An isoleucine on a helix of the target, a SPOR domain-containing protein, is the landmark of this site: a hydrophobic side chain with acidic neighbours, just ahead of a proline-bearing loop. The binder is a helical miniprotein of 92 residues. All structures and effects here come from computation, not from experiment.

Target: MMVAVLMLAGCGAGEPDKPAKVQAPAVAQVAVPQWDVLVAEPKAVSDLTDRLIEHGFPSFVAVRDGKERVLLGPFNSRAEAEEKRAQLAMKMSYAASVVDHPQ

Starting binder: NPQSPQEQQQLQYYRNLFEAMLQRFQELMRAIKKAKSKKERRKILRIMRAILDIMREILKKMPESEEYLRFRRYYRRYYRLFVRVYRRFNRA

Predicted structure:
Amino acid sequence: MMVAVLMLAGCGAGEPDKPAKVQAPAVAQVAVPQWDVLVAEPKAVSDLTDRLIEHGFPSFVAVRDGKERVLLGPFNSRAEAEEKRAQLAMKMSYAASVVDHPQ
Amino acid sequence: NPQSPQEQQQLQYYRNLFEAMLQRFQELMRAIKKAKSKKERRKILRIMRAILDIMREILKKMPESEEYLRFRRYYRRYYRLFVRVYRRFNRA
């Protein structure tokens, strides 16, 4: 059976179709501590996100202390987050800090 | 088919990131049509290529599942779109 909705013919130079949202089934969640790398560079969020993407640092935007911030993560260990902070500093000279990921 | 809370959290991270990359790619598709210089177009194309690389890396880390197959179809579709856009907008 072809999935007709997912096989939309949007192959031209036009705007690609927005993907359908995947609705995951509700599962019981156990709180697992996680960490983020909070990027401290004073740049517009969209510019910062694009620069991070270019260098292989996928990121997300979240409101922290009432302010839109760019973060890497979440990571399942503080050591992994610290490794990414160090890589970011080495490759891009961006200041950043490891912070708790809010649950 | 993740079974542990840690595996479920990791899969949710990949899902969110993949969807964010799809959304950013779509925004850049609109932006490249409005770009006024070759320099701006080349910058947009570099970012779109980097998005595809990130999506490919996510797929390598996802377990084979219906969700994996769906994301792989989106990746292949957007890769083909990128090739067409690259040819159209990156002329000397």

The binder's first helix runs past target V32, N76, P74 and P58, then places M21 against I53 and pairs R24 with D50. From its second helix, R46 pairs with target E54, while I47, A50 and I54 gather on and around I53. Each step mutates the baseline, the best design so far, and is compared with it.

## Step 1: positions 47 and 71

With binder mutations I to Y at position 47 and F to Y at position 71, predicted target engagement falls sharply. I47 rests against target D50 and E54, whereas F71, in the third helix, makes no lasting contact. The variant cannot be placed reliably, perhaps because a tyrosine ring at 47 is too bulky.

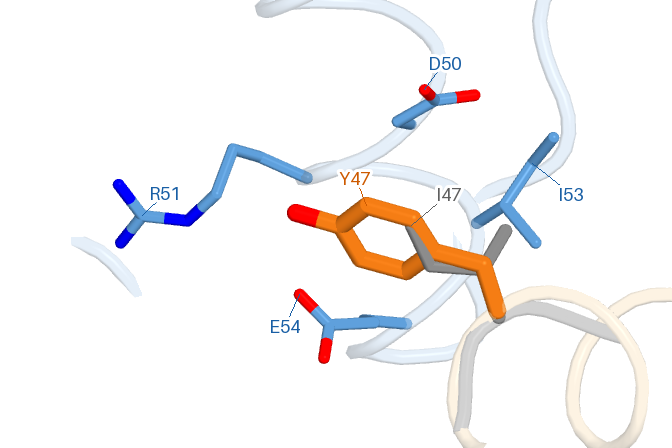
I to Y at 47, overlaid on the earlier pose near target D50, R51, I53 and E54, with the old side chain gray, the new orange and the target blue. Only one of the repeated predictions is pictured each time, with dashes for its possible hydrogen bonds; the text goes by what most predictions agree on, which may be fewer bonds.

## Step 2: positions 47, 77 and 84

Following I to E at position 47, R to K at 77 and R to Y at 84, the complex shows impaired predicted binding. Again the pose is uncertain. Only I47 is an interface residue, and a carboxylate there would plausibly be repelled by target D50 and E54.

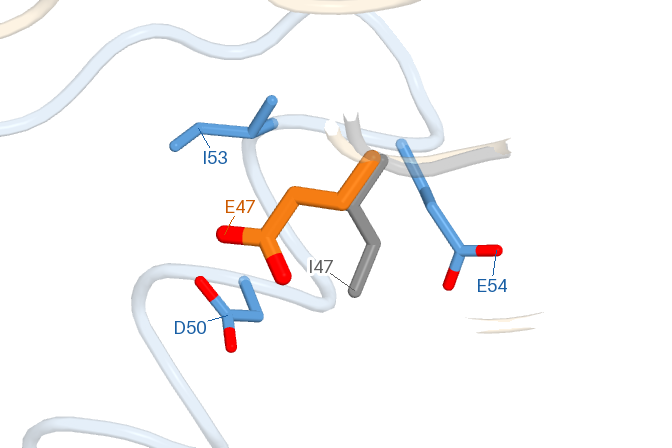
I to E at 47, overlaid on the earlier pose near target D50, I53 and E54.

## Step 3: positions 33 and 84

The likely effect of K to Q at position 33 and R to A at 84 is that binding gets neither stronger nor weaker. The pose shifts, but neither position holds the target before or after, so these positive charges seem dispensable.

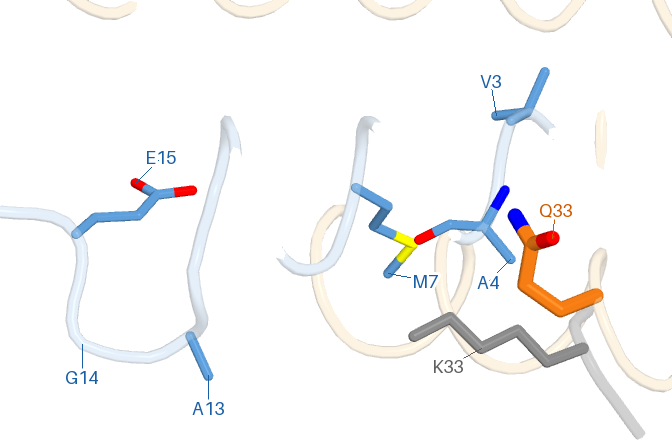
K to Q at 33, with target V3, A4, M7 and A13 to E15.

## Step 4: positions 26 and 77

For Q to R at position 26 with R to E at 77, the computed verdict is an equivalent binder. Despite some movement of the pose, old and new side chains alike stay out of the interface. The baseline stands.

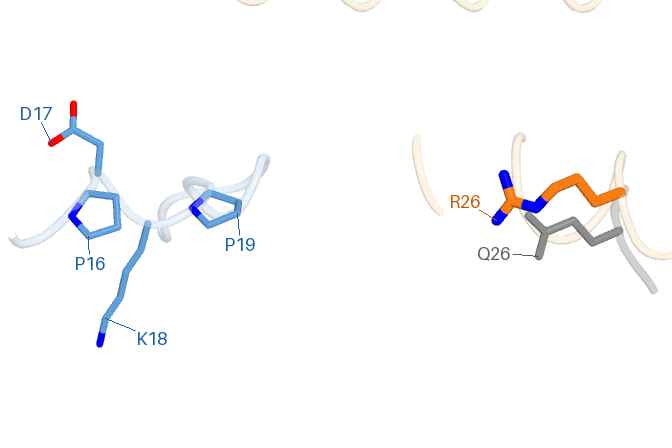
Q to R at 26, with target P16, D17, K18 and P19.

## Step 5: positions 9 and 33

Carrying Q to R at position 9 and K to Q at 33, the binder is essentially unchanged in predicted binding. Q9 lies against target V32; the arginine, in a different pose, only grazes V32 and Q34. Position 33 remains uninvolved, and neither mutation is kept.

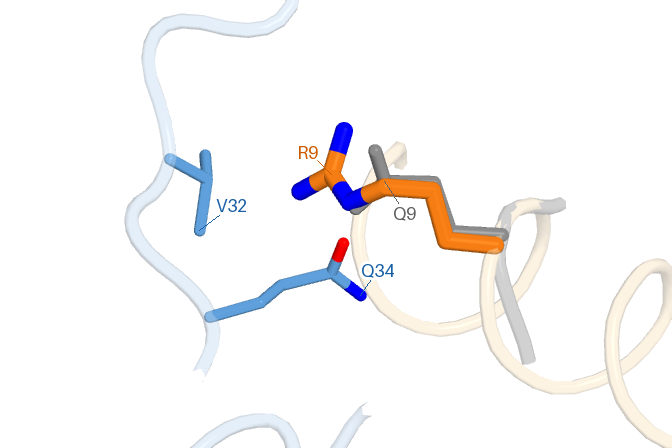
Q to R at 9 near target V32 and Q34, with the old binder overlaid on the new pose.

## Step 6: positions 13 and 85

Y to M at position 13 and V to A at 85 make the modelled binder stickier, and both enter the baseline. Y13 covers target G73 and P74; methionine keeps P74, and as the pose shifts, binder Q9 reaches target Q34. A flexible hydrophobe may settle against this loop more easily than a rigid ring. Position 85 has no steady contact, though the two mutations are not separated.

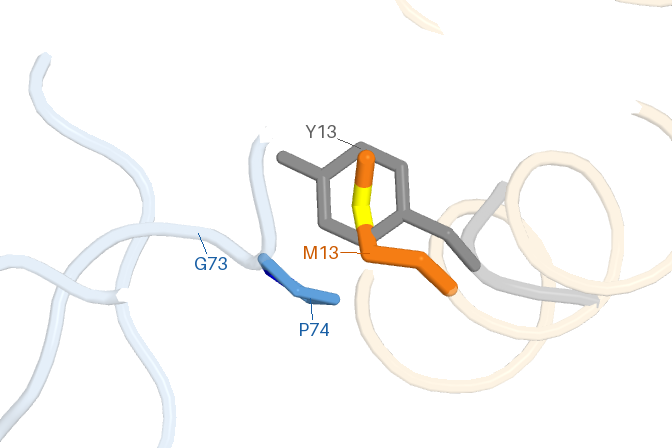
Y to M at 13, with target G73 and P74.

## Step 7: positions 17 and 33

With L to Q at position 17 and K to Q at 33, predicted engagement improves, and both are carried forward. Glutamine sits against target P58 as leucine does, and the pose adjusts so that binder I54 gains target G56. Its methylenes can cover the proline while its amide may stay solvated. Q33 remains out of contact and has appeared in neutral variants, making 17 the likelier contributor, though it is not tested alone.

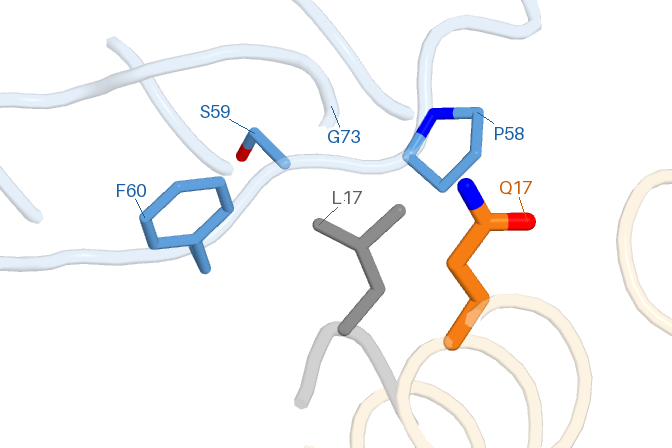
L to Q at 17, with target P58, S59, F60 and G73.

## Step 8: positions 15 and 47

After R to F at position 15 and I to Y at 47, predicted binding is severely impaired. R15 only brushes target V22, while I47 sits against D50 and E54. The model finds no dependable pose, as in step 1, which strengthens the suspicion that tyrosine does not fit at 47.

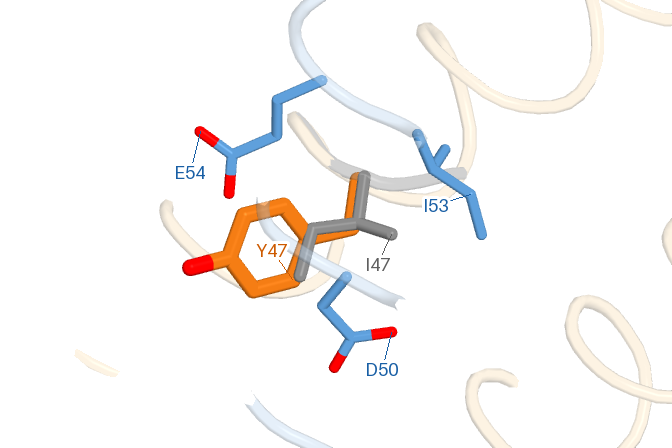
I to Y at 47, overlaid on the earlier pose near target D50, I53 and E54.

## Step 9: positions 24, 51 and 78

R to E at position 24, I to T at 51 and Y to A at 78 are expected to make binding much weaker. No clear pose emerges. The first replaces the salt bridge partner of target D50 with a like charge, and the second puts a smaller, polar group where I51 meets target I53. Either could be costly. Y78 merely skims target P16, although it might support the binder's fold.

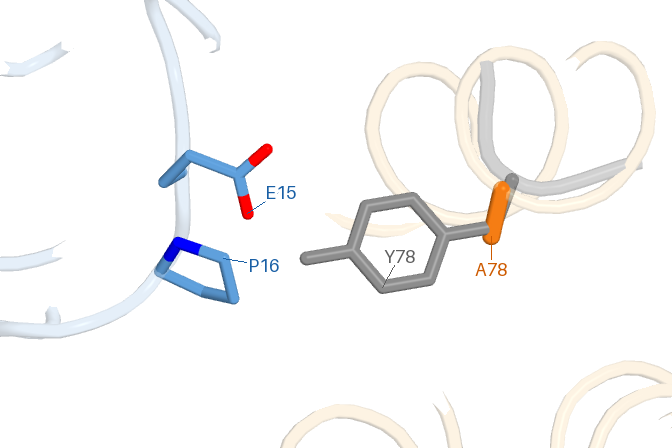
Y to A at 78, overlaid on the earlier pose near target E15 and P16.

## Step 10: positions 9 and 16

For Q to R at position 9 with N to T at 16, the predicted verdict is an impaired binder. In a shifted pose, glutamine's firm contact with target V32 gives way to glancing ones with A31, V32, Q34 and Q103. That loosening also occurs in step 5 without penalty, so it is an incomplete explanation. Position 16 stays off the target.

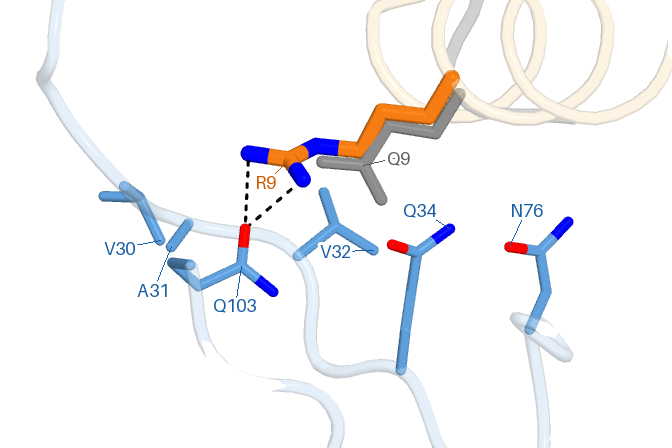
Q to R at 9, with target V30, A31, V32, Q34, N76 and Q103.

## Step 11: positions 9 and 15

Bearing Q to I at position 9 and R to Q at 15, the binder is predicted to match the baseline, which stays. Isoleucine preserves the contact with target V32, and the extra hydrophobicity brings no evident benefit. Position 15 trades a faint touch on target V22 for one on P19.

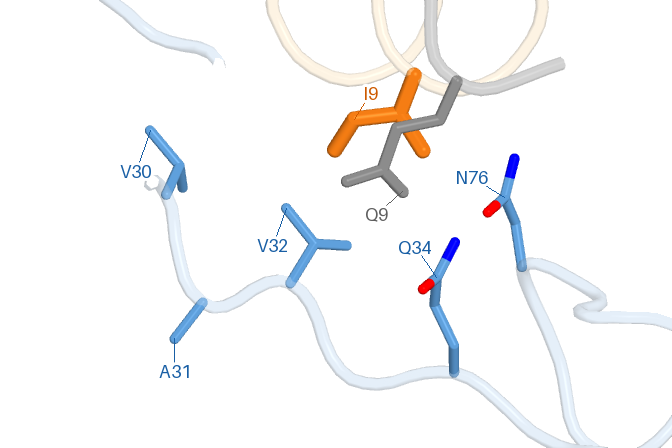
Q to I at 9, with target V30, A31, V32, Q34 and N76.

## Step 12: positions 8 and 54

Q to Y at position 8 and I to M at 54 leave the modelled binder less sticky. Q8 rests on target V27, whereas tyrosine scarcely reaches Q29. Methionine keeps the I53, G56 and P58 contacts of binder I54 and adds target F57, with a shift in pose. A wider reach need not mean a better fit, but the loss could come from either mutation.

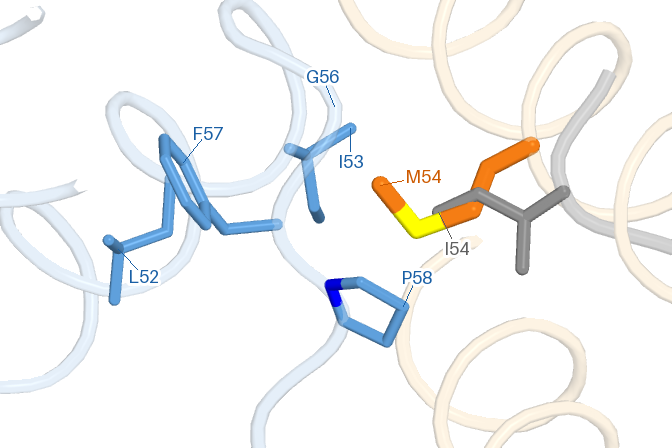
I to M at 54, with target L52, I53, G56, F57 and P58.

## Step 13: positions 9, 30 and 47

With Q to R at position 9, R to A at 30 and I to V at 47, predicted engagement improves, and all three join the baseline. Valine retains target D50 and E54 and adds I53, and in the shifted pose binder R46 lies against E54 as well as pairing with it. Losing a methylene may let the helices sit closer.

R9 now holds target V32 and makes a backbone hydrogen bond to N76, while position 30 has no steady contact. Since R9 also appears in neutral and weaker variants, its value may depend on the pose, and no single mutation can take the credit.

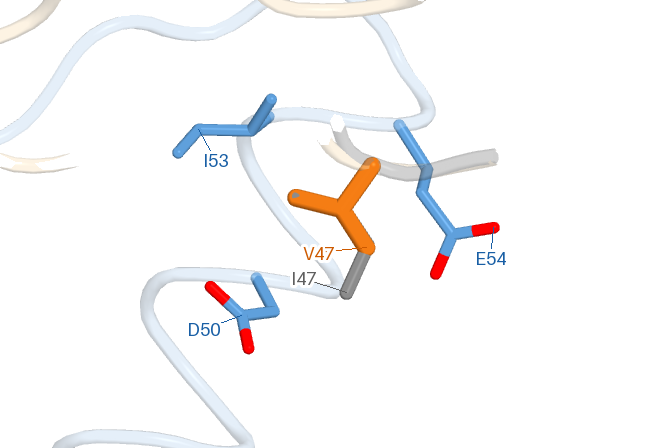
I to V at 47 near target D50, I53 and E54, with the old binder overlaid on the new pose.

## Step 14: positions 20 and 50

Following A to V at position 20 and A to K at 50, the complex shows far poorer predicted binding. Position 20 just grazes target S59 either way. Lysine keeps alanine's contact with target I53 and reaches E54, but without a salt bridge. The pose moves: binder R46 no longer lies against E54, though M13 picks up target P74. A long side chain at 50 probably crowds a close approach, despite its complementary charge.

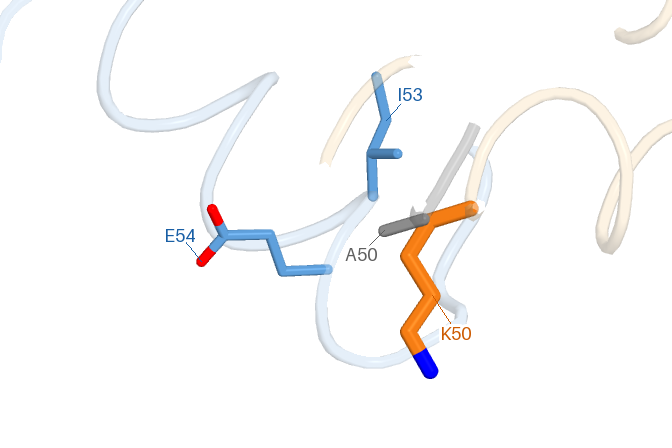
A to K at 50, with target I53 and E54.

## Step 15: positions 26 and 77

On this baseline, Q to R at position 26 and R to E at 77 are expected to leave binding about the same. Neither residue engages the target. As the pose shifts, binder Q10 gains a hydrogen bond to target N76 and R46 loses its packing against E54, changes that may offset each other.

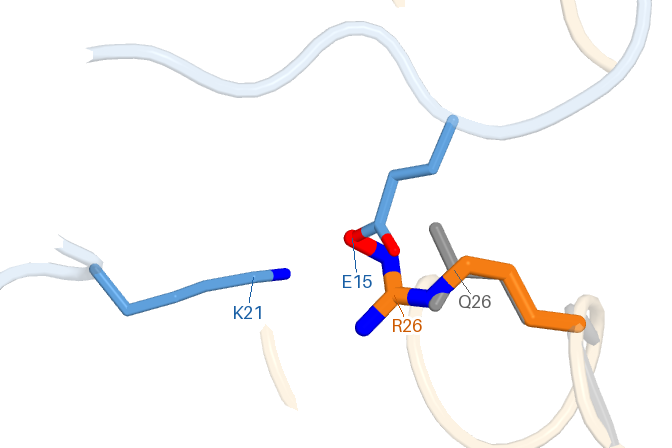
Q to R at 26 near target E15 and K21, with the old binder overlaid on the new pose.

## Step 16: positions 12 and 77

For Q to N at position 12 with R to E at 77, the computed verdict is equivalence. Neither the shortened amide nor the reversed charge has a steady target partner, just as before, and the baseline is retained.

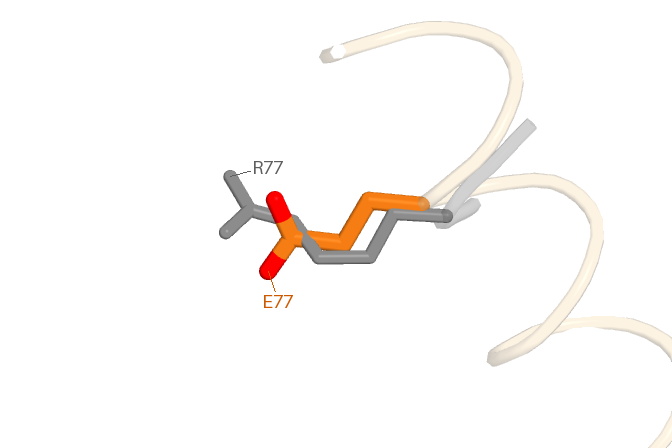
R to E at 77, with no target residue close enough to draw.

## Step 17: positions 24 and 50

Carrying R to E at position 24 and A to D at 50, the binder is greatly impaired in predicted binding. R24 bridges to target D50 and, like binder A50, contacts I53. With both made acidic, the pose is unresolved. Repulsion from target D50 and E54 is a likely cause, as is the cost of burying charge against I53.

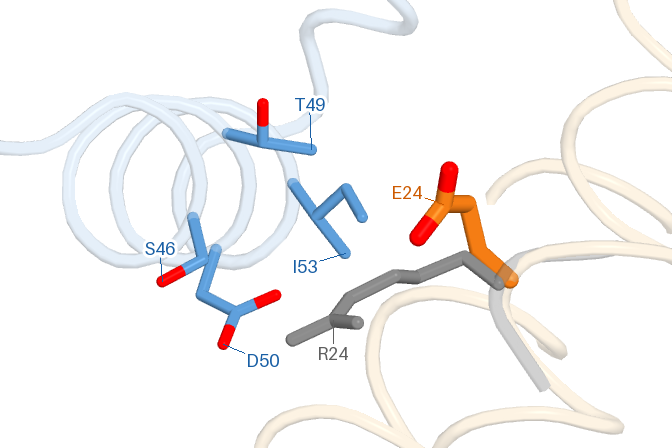
R to E at 24, overlaid on the earlier pose near target S46, T49, D50 and I53.

## Step 18: positions 26, 77 and 84

Q to R at position 26, R to E at 77 and R to A at 84 make the modelled binder no more or less sticky. The pose shifts, but all three positions remain outside the interface, and the mutations are not kept.

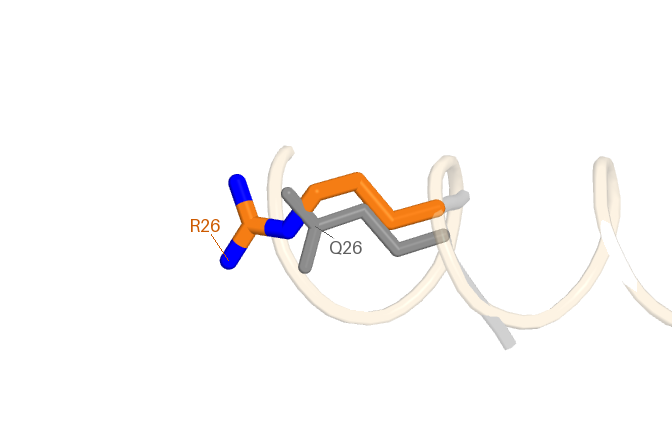
Q to R at 26, with no target residue close enough to draw.

## The best design and what the target favors

The step 13 design is the best overall, with a confidently modelled interface and far better predicted binding than the start. It differs by R9, M13, Q17, A30, Q33, V47 and A85.

Final binder: NPQSPQEQRQLQMYRNQFEAMLQRFQELMAAIQKAKSKKERRKILRVMRAILDIMREILKKMPESEEYLRFRRYYRRYYRLFVRAYRRFNRA

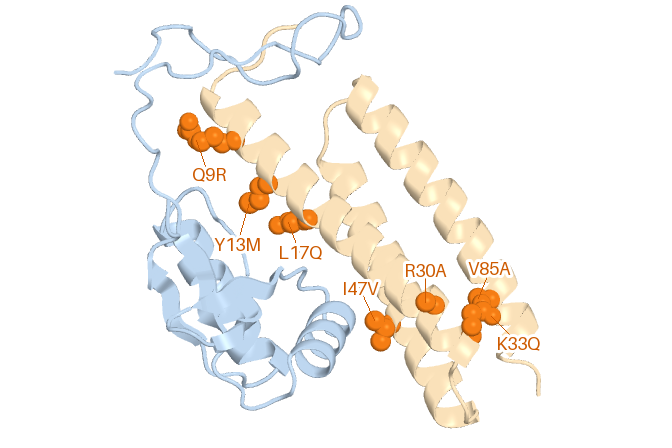
The whole final complex, target pale blue and binder pale orange, with side chains that differ from the start as orange spheres.

The predictions favor a close hydrophobic cover over target I53, supplied by binder M21, V47, A50, I51 and I54, with arginines at 24 and 46 pairing with target D50 and E54. Position 47 appears to suit a compact branched side chain, and position 50 a very small one.

Along the binder's first helix, they favor long, flexible side chains: Q17 against target P58, M13 against F75 and E80 in the final pose, and, less certainly, R9 at V32 and N76. Binder positions 26, 77 and 84 look tolerant.

The predictions argue against acids at binder positions 24, 47 and 50, tyrosine at 47 and lysine at 50, although each was tried only alongside other mutations.